Student: The target is a RusA family crossover junction endodeoxyribonuclease from Caulobacteraceae.

Target sequence: MTTTTSKSANALSAVLPFDPVPSPRPRVAVRGKFPTVYMPTDYMDWKKAVAAYVQDAGLSAPEGLFEAPVALDLVCHVERPKTSKLLYPKPDADNYAKSVMDAFNDSGRLWKDDCQVHDLRVRKRWAEGEPGVSFTLTYET

Starting nanobody, numbered sequentially along the chain: EVQLVESGGGLVQTGDSLRLSCAASGSALSLGAVAWFRQAPGKQRELVARVRFRRPPKYADFAKVRFTISRDTAKQTVYLQMSSLRPEDTAVYYCAVPFGISSYWGQGTQVTVSS

Folding the sequences together gives this model.
């Protein structure tokens, strides 16, 4: 069995084996006499699944660094739709970053609050193999 | 930590069916992608089938008709149902949680199909 996870005293690299999902706009629906703001169920389910994966995979901030400033570097490997002729995935890169940061926030393992992210790099590309999100977190000491 | 254990391989005859199982620790098989790969002697490892979170299964061309991947989340197990087996299906079959070069792999289970 071969596994690949990279960790140093202040850094963590790993892979989320989930298709990247861009953060959607909130939806508005009228129920009874009042509007209700909500997020799509598919997105909410994805966020919960990624957060649970972080927990189950044992991914966590290094000892003593849970509240430290952190840099996040993401690569989103997106499956190309059969009909797409674009050279890149259509959804905005920042929406992909938002969804991952929301899931990491919900995981409760990698930082206390996503406001700790002082440097963010996100790239999106068509997957050359399996879709997923590779990331590196670097904690400042 | 994700651990993957394959089982269900063996020696069968052309035309037989065989069901492979991949058991995983934790919730890895419920939440993320899981795939079956195979490697025949002298050949490169190749995708057979994969299932991903809320996506239709994907199959290699040779597998589309004869093989079915499925997931049982209650048992944390992924299956590969193989039918109409042929000698060219002889290989070690691996399950994996694949992503680029970062993967968890089982040790594999041998499938041998005699004529």
């Amino acid at each position: 069995m071969t596994t690949t996870t990279s960790k140093s005293a202040n850094a963590l690299s790993a892979v989320l084996p989930f298709d990247p999902v861009p953060s959607p706009r909130p939806r508005v629906a009228v129920r009874g006499k009042f509007p209700t703001v909500y997020m799509p169920t598919d997105y909410m389910d994805w966020k919960k699944a990624v957060a649970a994966y972080v927990q189950d995979a044992g991914l966590s901030a290094p000892e003593g660094l849970f509240e430290a400033p952190v840099a996040l570097d993401l690569v989103c490997h997106v499956e190309r739709p059969k009909t797409s002729k674009l050279l890149y995935p259509k959804p905005d890169a920042d929406n992909y970053a938002k969804s991952v940061m929301d899931a990491f926030n919900d995981s409760g393992r990698l930082w206390k609050d996503d406001c700790q992210v002082h440097d963010l790099r996100v790239r999106k590309r068509w997957a050359e193999g399996e879709p997923g999100v590779s990331f590196t977190l670097t904690y400042e000491t | 930590e994700v651990q993957l254990v394959e089982s269900g391989g063996g020696l069968v005859q052309t035309g037989d069916s065989l069901r492979l199982s991949c058991a995983a620790s934790g919730s890895a098989l419920s939440l993320g992608a899981v795939a079956w790969f195979r490697q025949a002697p002298g050949k490169q490892r190749e995708l057979v089938a994969r299932v991903r979170f809320r996506r239709p299964p994907k199959y290699a061309d040779f597998a589309k008709v004869r093989f079915t991947i499925s997931r049982d989340t209650a048992k944390q197990t992924v299956y590969l149902q193989m039918s109409s087996l042929r000698p060219e299906d002889t290989a070690v079959y691996y399950c994996a949680v694949p992503f680029g070069i970062s993967s968890y792999w089982g040790q594999g289970t041998q499938v041998t199909v005699s004529s």

Tutor: All structures and changes in binding here are computed, not measured.

Student: What does R54Q in the binder's CDR2 do?

Tutor: It is predicted to strengthen binding. Arg54 lies against the target's Asp45 and forms a salt bridge with it, whereas Gln54 hydrogen-bonds to the backbone of target Asp42. A shorter, neutral polar side chain seems to suit this helix better, despite its acidic residues. This candidate becomes the reference.

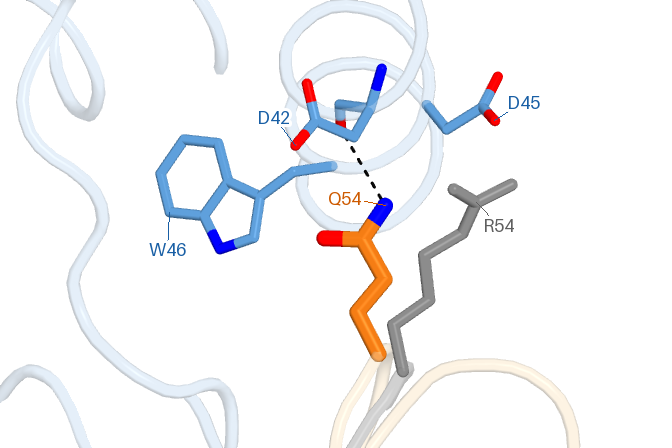
R54Q beside target Asp42, Asp45 and Trp46, with the old side chain gray, the new one orange and target residues blue. These views use one predicted model apiece and draw its polar contacts as dashes; the text follows the consensus of the predictions, so the two can differ.

Student: What about G32Y in CDR1 with F53E in CDR2?

Tutor: Predicted binding is far weaker, so both are dropped. In the reference, Gly32 grazes target Pro17 and Phe18, while Phe53 rests against target Phe18, Asp45, Trp46 and Ala49. The candidate has no reliable pose. Tyrosine may crowd the interface, or glutamate may be unwelcome in a largely nonpolar patch beside an aspartate.

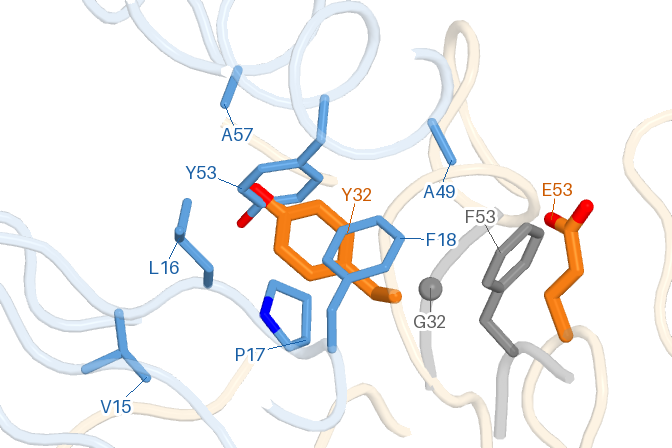
G32Y and F53E laid onto the earlier pose, near target Pro17, Phe18 and Ala49.

Student: And S102A in CDR3?

Tutor: Binding is predicted to stay about the same. Ser102 only brushes target Thr3, and Ala102 only brushes Thr4, so the hydroxyl appears to contribute little. The reference keeps serine.

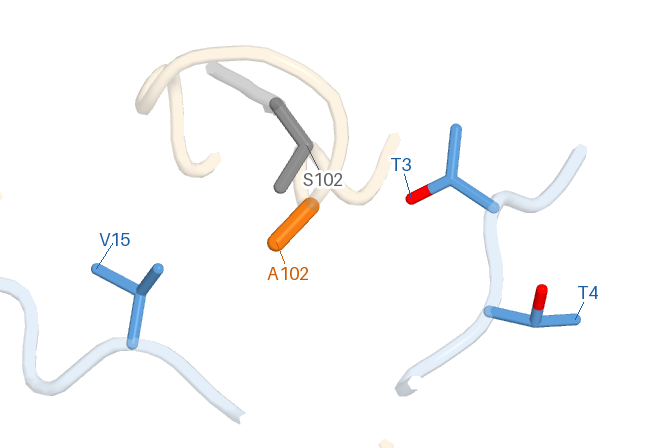
S102A with target Thr3, Thr4 and Val15.

Student: How does L31Y in CDR1 fare with I101Q in CDR3?

Tutor: The pair is predicted to strengthen binding greatly and becomes the reference. Leu31 touches target Ala49, while the larger Tyr31 covers Phe18, Ala49 and Ala52. Ile101 has no lasting contact, but Gln101 meets target Leu12 and hydrogen-bonds to the backbone of Ser13. The binder's Pro98 also gains a backbone hydrogen bond to target Tyr53. This candidate alone cannot apportion the credit.

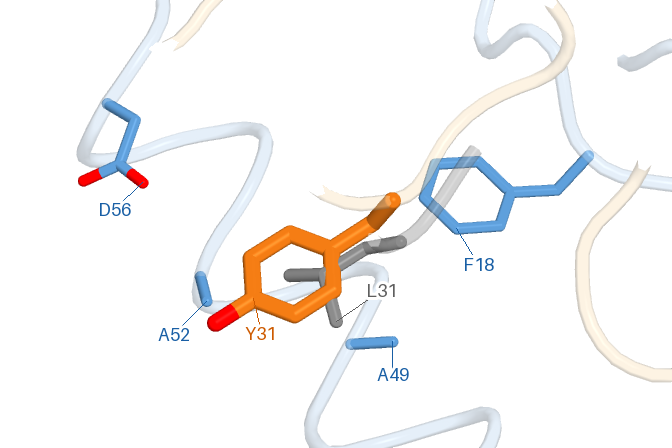
L31Y with target Phe18, Ala49, Ala52 and Asp56.

Student: Next is G100A with Q101L, both in CDR3.

Tutor: A large loss of binding is predicted, and neither is kept. Gly100 hydrogen-bonds through its backbone to target Tyr53, whereas Ala100 just skims Thr4 and Val15. Leucine's side chain cannot hydrogen-bond, and Leu101 holds neither of glutamine's contacts. The binder's Ala33 also lets go of target Pro17.

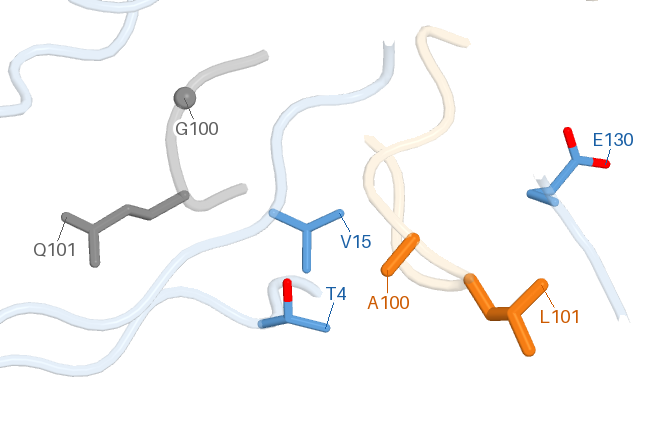
G100A and Q101L near target Thr4, Val15 and Glu130, with the old binder laid onto the new pose.

Student: What does G100A do alone?

Tutor: It is predicted to weaken binding, though less than the pair, which suggests Q101L has its own cost. Ala100 retains the bond to target Tyr53 and adds contact with Ala57, but the binder's Ala33 again loses its backbone hydrogen bond and packing with target Pro17. Perhaps the loop needs glycine's flexibility or small size. Gly100 stays.

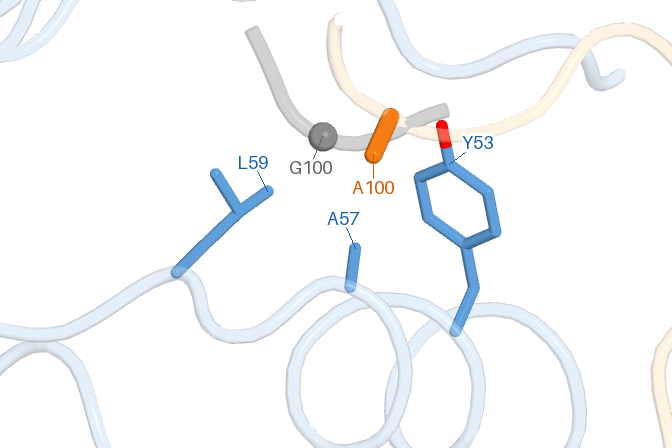
G100A with target Tyr53, Ala57 and Leu59.

Student: Suppose CDR2 takes R50F and R52F.

Tutor: That is predicted to weaken binding severely, so the arginines remain. Arg50 forms a salt bridge with target Glu130, and Arg52 with Asp19 and Glu79. With phenylalanines, no dependable pose emerges. Uncharged rings probably cannot satisfy this acidic patch, though the two positions' shares are unknown.

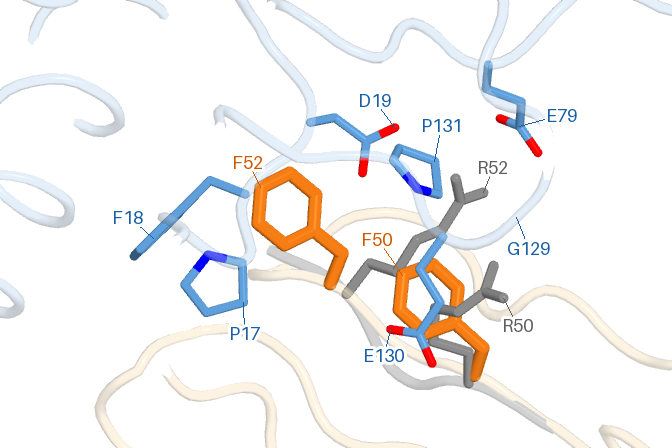
R50F and R52F laid onto the earlier pose, near target Asp19, Glu79 and Glu130.

Student: What happens with F99Y and S102G in CDR3?

Tutor: Predicted binding weakens, and the reference stands. Phe99 lies against target Tyr53, Asp56 and Ala57. Tyr99 still meets Tyr53 and Ala57 and hydrogen-bonds to the backbone of Asp56. Neither serine nor glycine at 102 holds the target, but the binder's Gln101 loses its bond to target Ser13, possibly because the loop loosens.

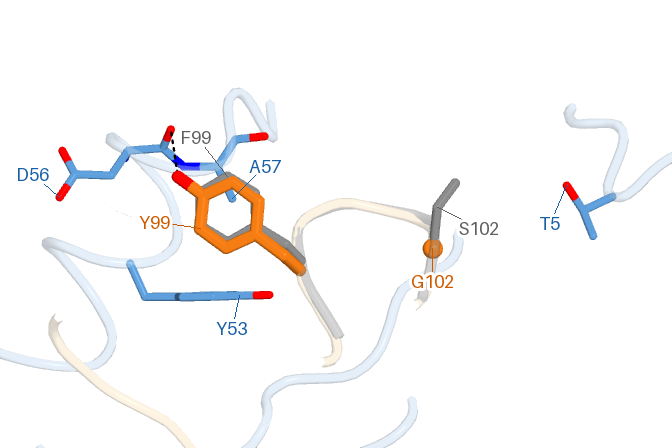
F99Y and S102G with target Thr5, Tyr53, Asp56 and Ala57.

Student: And F99Y paired with Y31L?

Tutor: There is no appreciable change in predicted binding, so neither is adopted. Leu31 keeps target Phe18 and Ala52 and trades Ala49 for Tyr53. Tyr99 preserves phenylalanine's contacts and adds hydrogen bonds to target Asp56. Either both mutations are tolerated or their effects cancel.

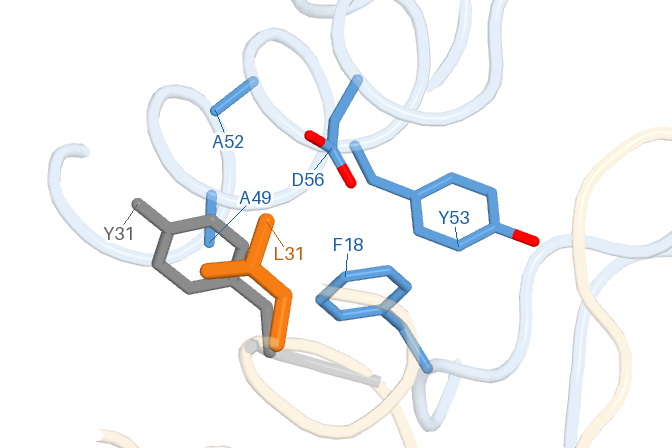
Y31L with target Phe18, Ala49, Ala52, Tyr53 and Asp56.

Student: How about F53M in CDR2 with Q101S in CDR3?

Tutor: Binding is expected to be much weaker, and both are discarded. Met53 retains target Phe18, Asp45 and Ala49 but misses Trp46, which the phenyl ring reaches. Ser101 touches target Thr5 in place of glutamine's contacts with Leu12 and Ser13, and the pose shifts. Losing the ring, shortening the polar side chain, or both could be responsible.

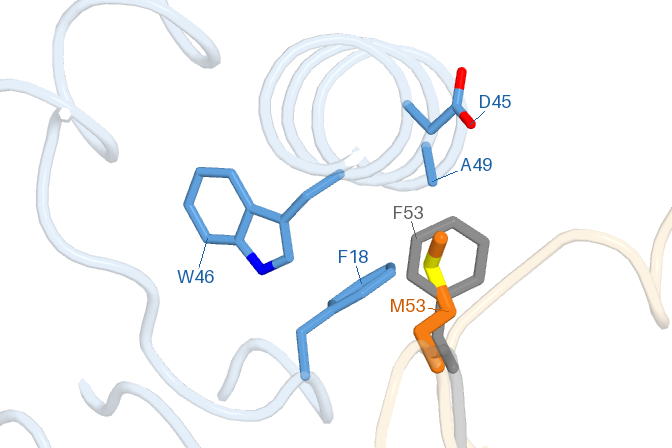
F53M with target Phe18, Asp45, Trp46 and Ala49.

Student: What of R52H in CDR2 with F99W in CDR3?

Tutor: Together they are predicted to weaken binding sharply, leaving the reference in place. His52 hydrogen-bonds to target Asp19 and touches Pro131, but, being shorter and mostly neutral, lacks arginine's salt bridges to Asp19 and Glu79. Trp99 only grazes target Tyr53, giving up phenylalanine's seat on Tyr53, Asp56 and Ala57, perhaps because it is too bulky.

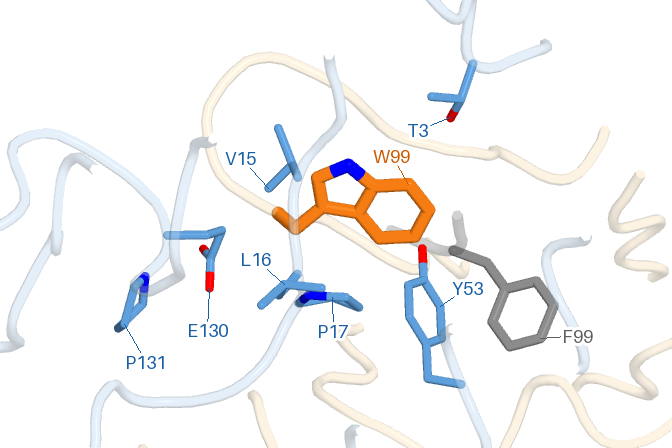
F99W near target Val15, Pro17 and Tyr53, with the old binder laid onto the new pose.

Student: Now Q54Y in CDR2 with S102T in CDR3?

Tutor: The prediction is far weaker binding, so neither carries forward. Tyr54 leans on target Asp42 without glutamine's hydrogen bond to its backbone. Thr102, like serine, has no stable contact, and the binder's Pro98 loses its bond to target Tyr53. The missing Asp42 bond is a plausible cause, but threonine might also disturb CDR3.

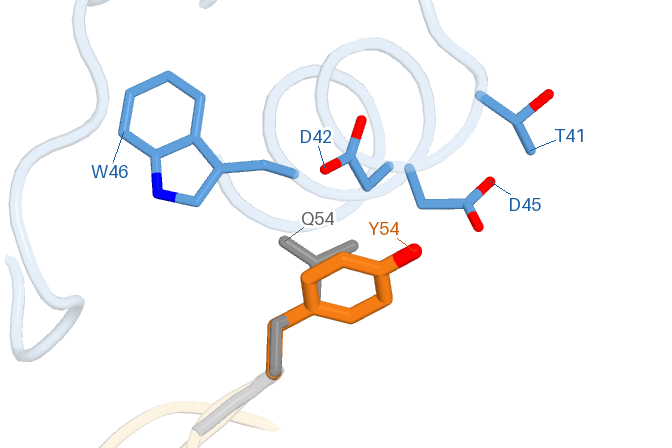
Q54Y with target Thr41, Asp42, Asp45 and Trp46.

Student: What does A33P in CDR1 do?

Tutor: It is predicted to weaken binding and is set aside. Ala33 touches target Pro17 and shares a backbone hydrogen bond with it. Pro33 keeps the touch but has no amide hydrogen to donate, which probably costs it in this pose. The binder's Gln101 also slips off target Leu12.

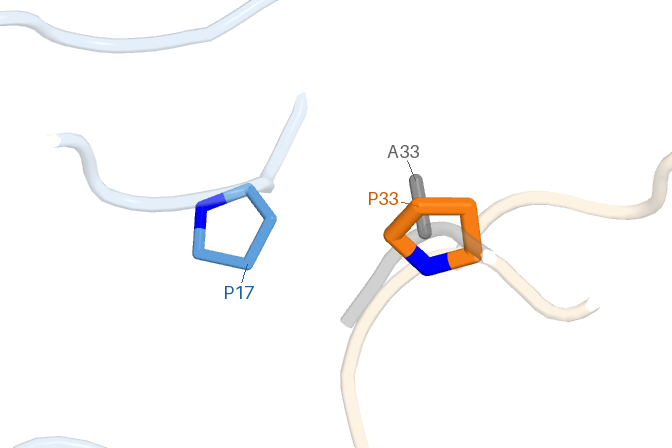
A33P with target Pro17.

Student: And Y31G in CDR1?

Tutor: Predicted binding is essentially unchanged, and Tyr31 stays. The ring's contacts with target Phe18, Ala49 and Ala52 give way to glancing ones with Phe18 and Tyr53. The contacts don't explain why this costs so little. With the ring dispensable, Gln101 looks the likelier source of the gain from L31Y and I101Q.

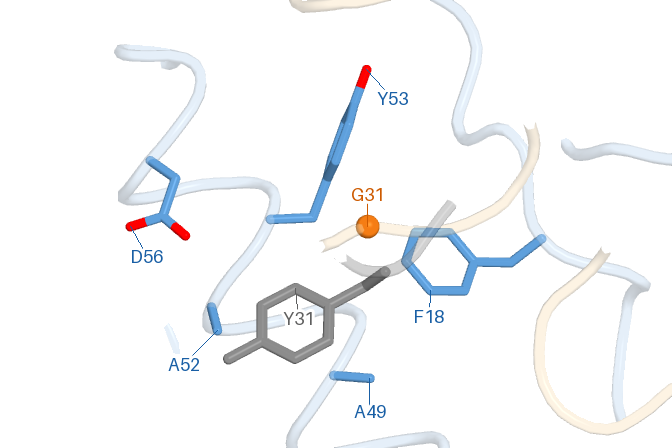
Y31G with target Phe18, Ala49, Ala52, Tyr53 and Asp56.

Student: What if A33P comes with P98R in CDR3?

Tutor: This combination is predicted to strengthen binding and becomes the reference. The pose shifts, and Pro33 only skirts target Pro17 and Glu130. Pro98's contacts with target Pro17 and Tyr53 are replaced by a hydrogen bond from Arg98 to the backbone of target Met1. The binder's Gln101 now meets target Ala14 and hydrogen-bonds to the Val15 backbone. Since A33P alone is unfavorable, P98R appears to make the difference, perhaps by freeing CDR3 to settle anew, though it is untested without Pro33.

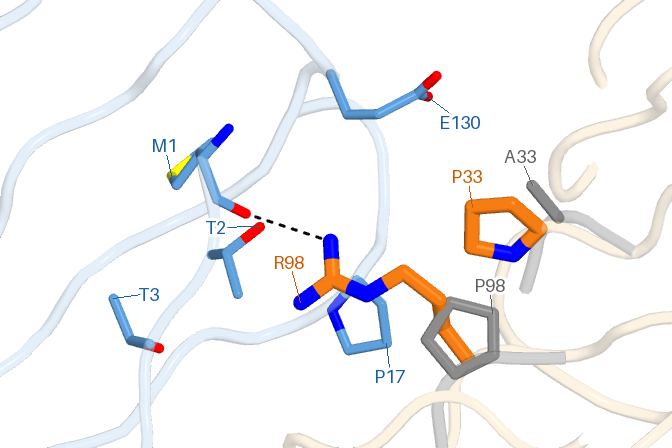
A33P and P98R near target Met1, Pro17 and Glu130, with the old binder laid onto the new pose.

Student: How do F99Y and Q101L fare in CDR3?

Tutor: They are predicted to weaken binding greatly and are not kept. Tyr99 holds target Tyr53 and Asp56 but loses Ala57. Gln101 nestles among target Thr4, Thr5, Ala14 and Val15, hydrogen-bonding to Tyr53 and the Val15 backbone, whereas Leu101 touches only Thr5. Losing the amide is the likelier cause, although F99Y may contribute.

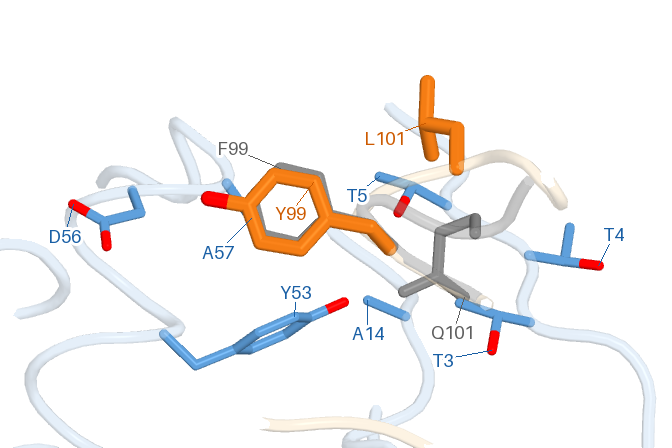
F99Y and Q101L with target Thr5, Ala14, Tyr53, Asp56 and Ala57.

Student: What about L29V in CDR1?

Tutor: Weaker binding is predicted, so Leu29 stays. Neither residue holds the target, yet the binder's Gln101 loses its bond to the backbone of target Val15. Leucine may support the loops from within, but the contacts don't show how.

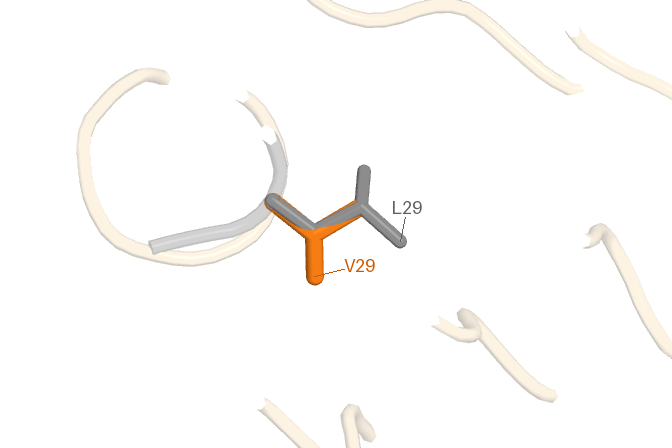
L29V, with no target residue close enough to draw.

Student: Which design is best overall?

Tutor: The one carrying L31Y, A33P, R54Q, P98R and I101Q. It is predicted to bind far more strongly than the start, and its interface is modelled with confidence.

Final sequence: EVQLVESGGGLVQTGDSLRLSCAASGSALSYGPVAWFRQAPGKQRELVARVRFQRPPKYADFAKVRFTISRDTAKQTVYLQMSSLRPEDTAVYYCAVRFGQSSYWGQGTQVTVSS

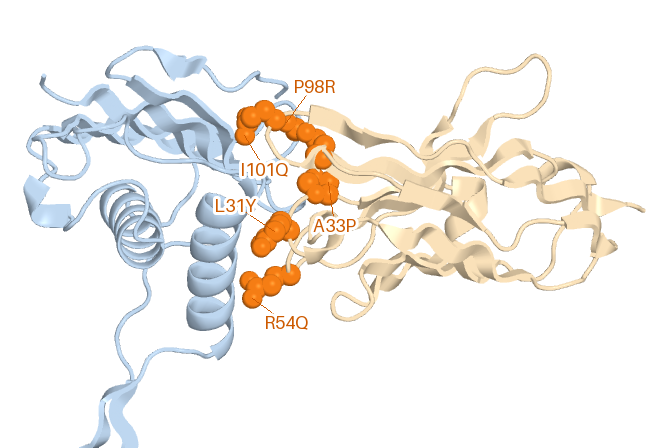
The final complex, target pale blue and binder pale orange, with side chains that differ from the start as orange spheres.

Student: So what does this target want from a binder?

Tutor: The predictions favor positive charge facing the target's Asp19, Glu79 and Glu130, supplied by the binder's Arg50 and Arg52 alongside Arg55 and Lys58. They favor phenylalanine at binder position 53, against target Phe18, Trp46 and Ala49, and at 99, against target Tyr53, Asp56 and Ala57. Glutamine suits 54 and 101, where it reaches the target backbone at Asp42 and Val15. Gly100 and Leu29 are worth keeping, and Pro33 is favored only in company with Arg98. Position 31 is permissive despite its contacts.

They disfavor alanine at 100, valine at 29 and Pro33 alone. On evidence from paired mutations, they also argue against replacing the arginines at 50 and 52, giving up the ring at 53, or putting tyrosine at 54, tryptophan at 99, or leucine or serine at 101.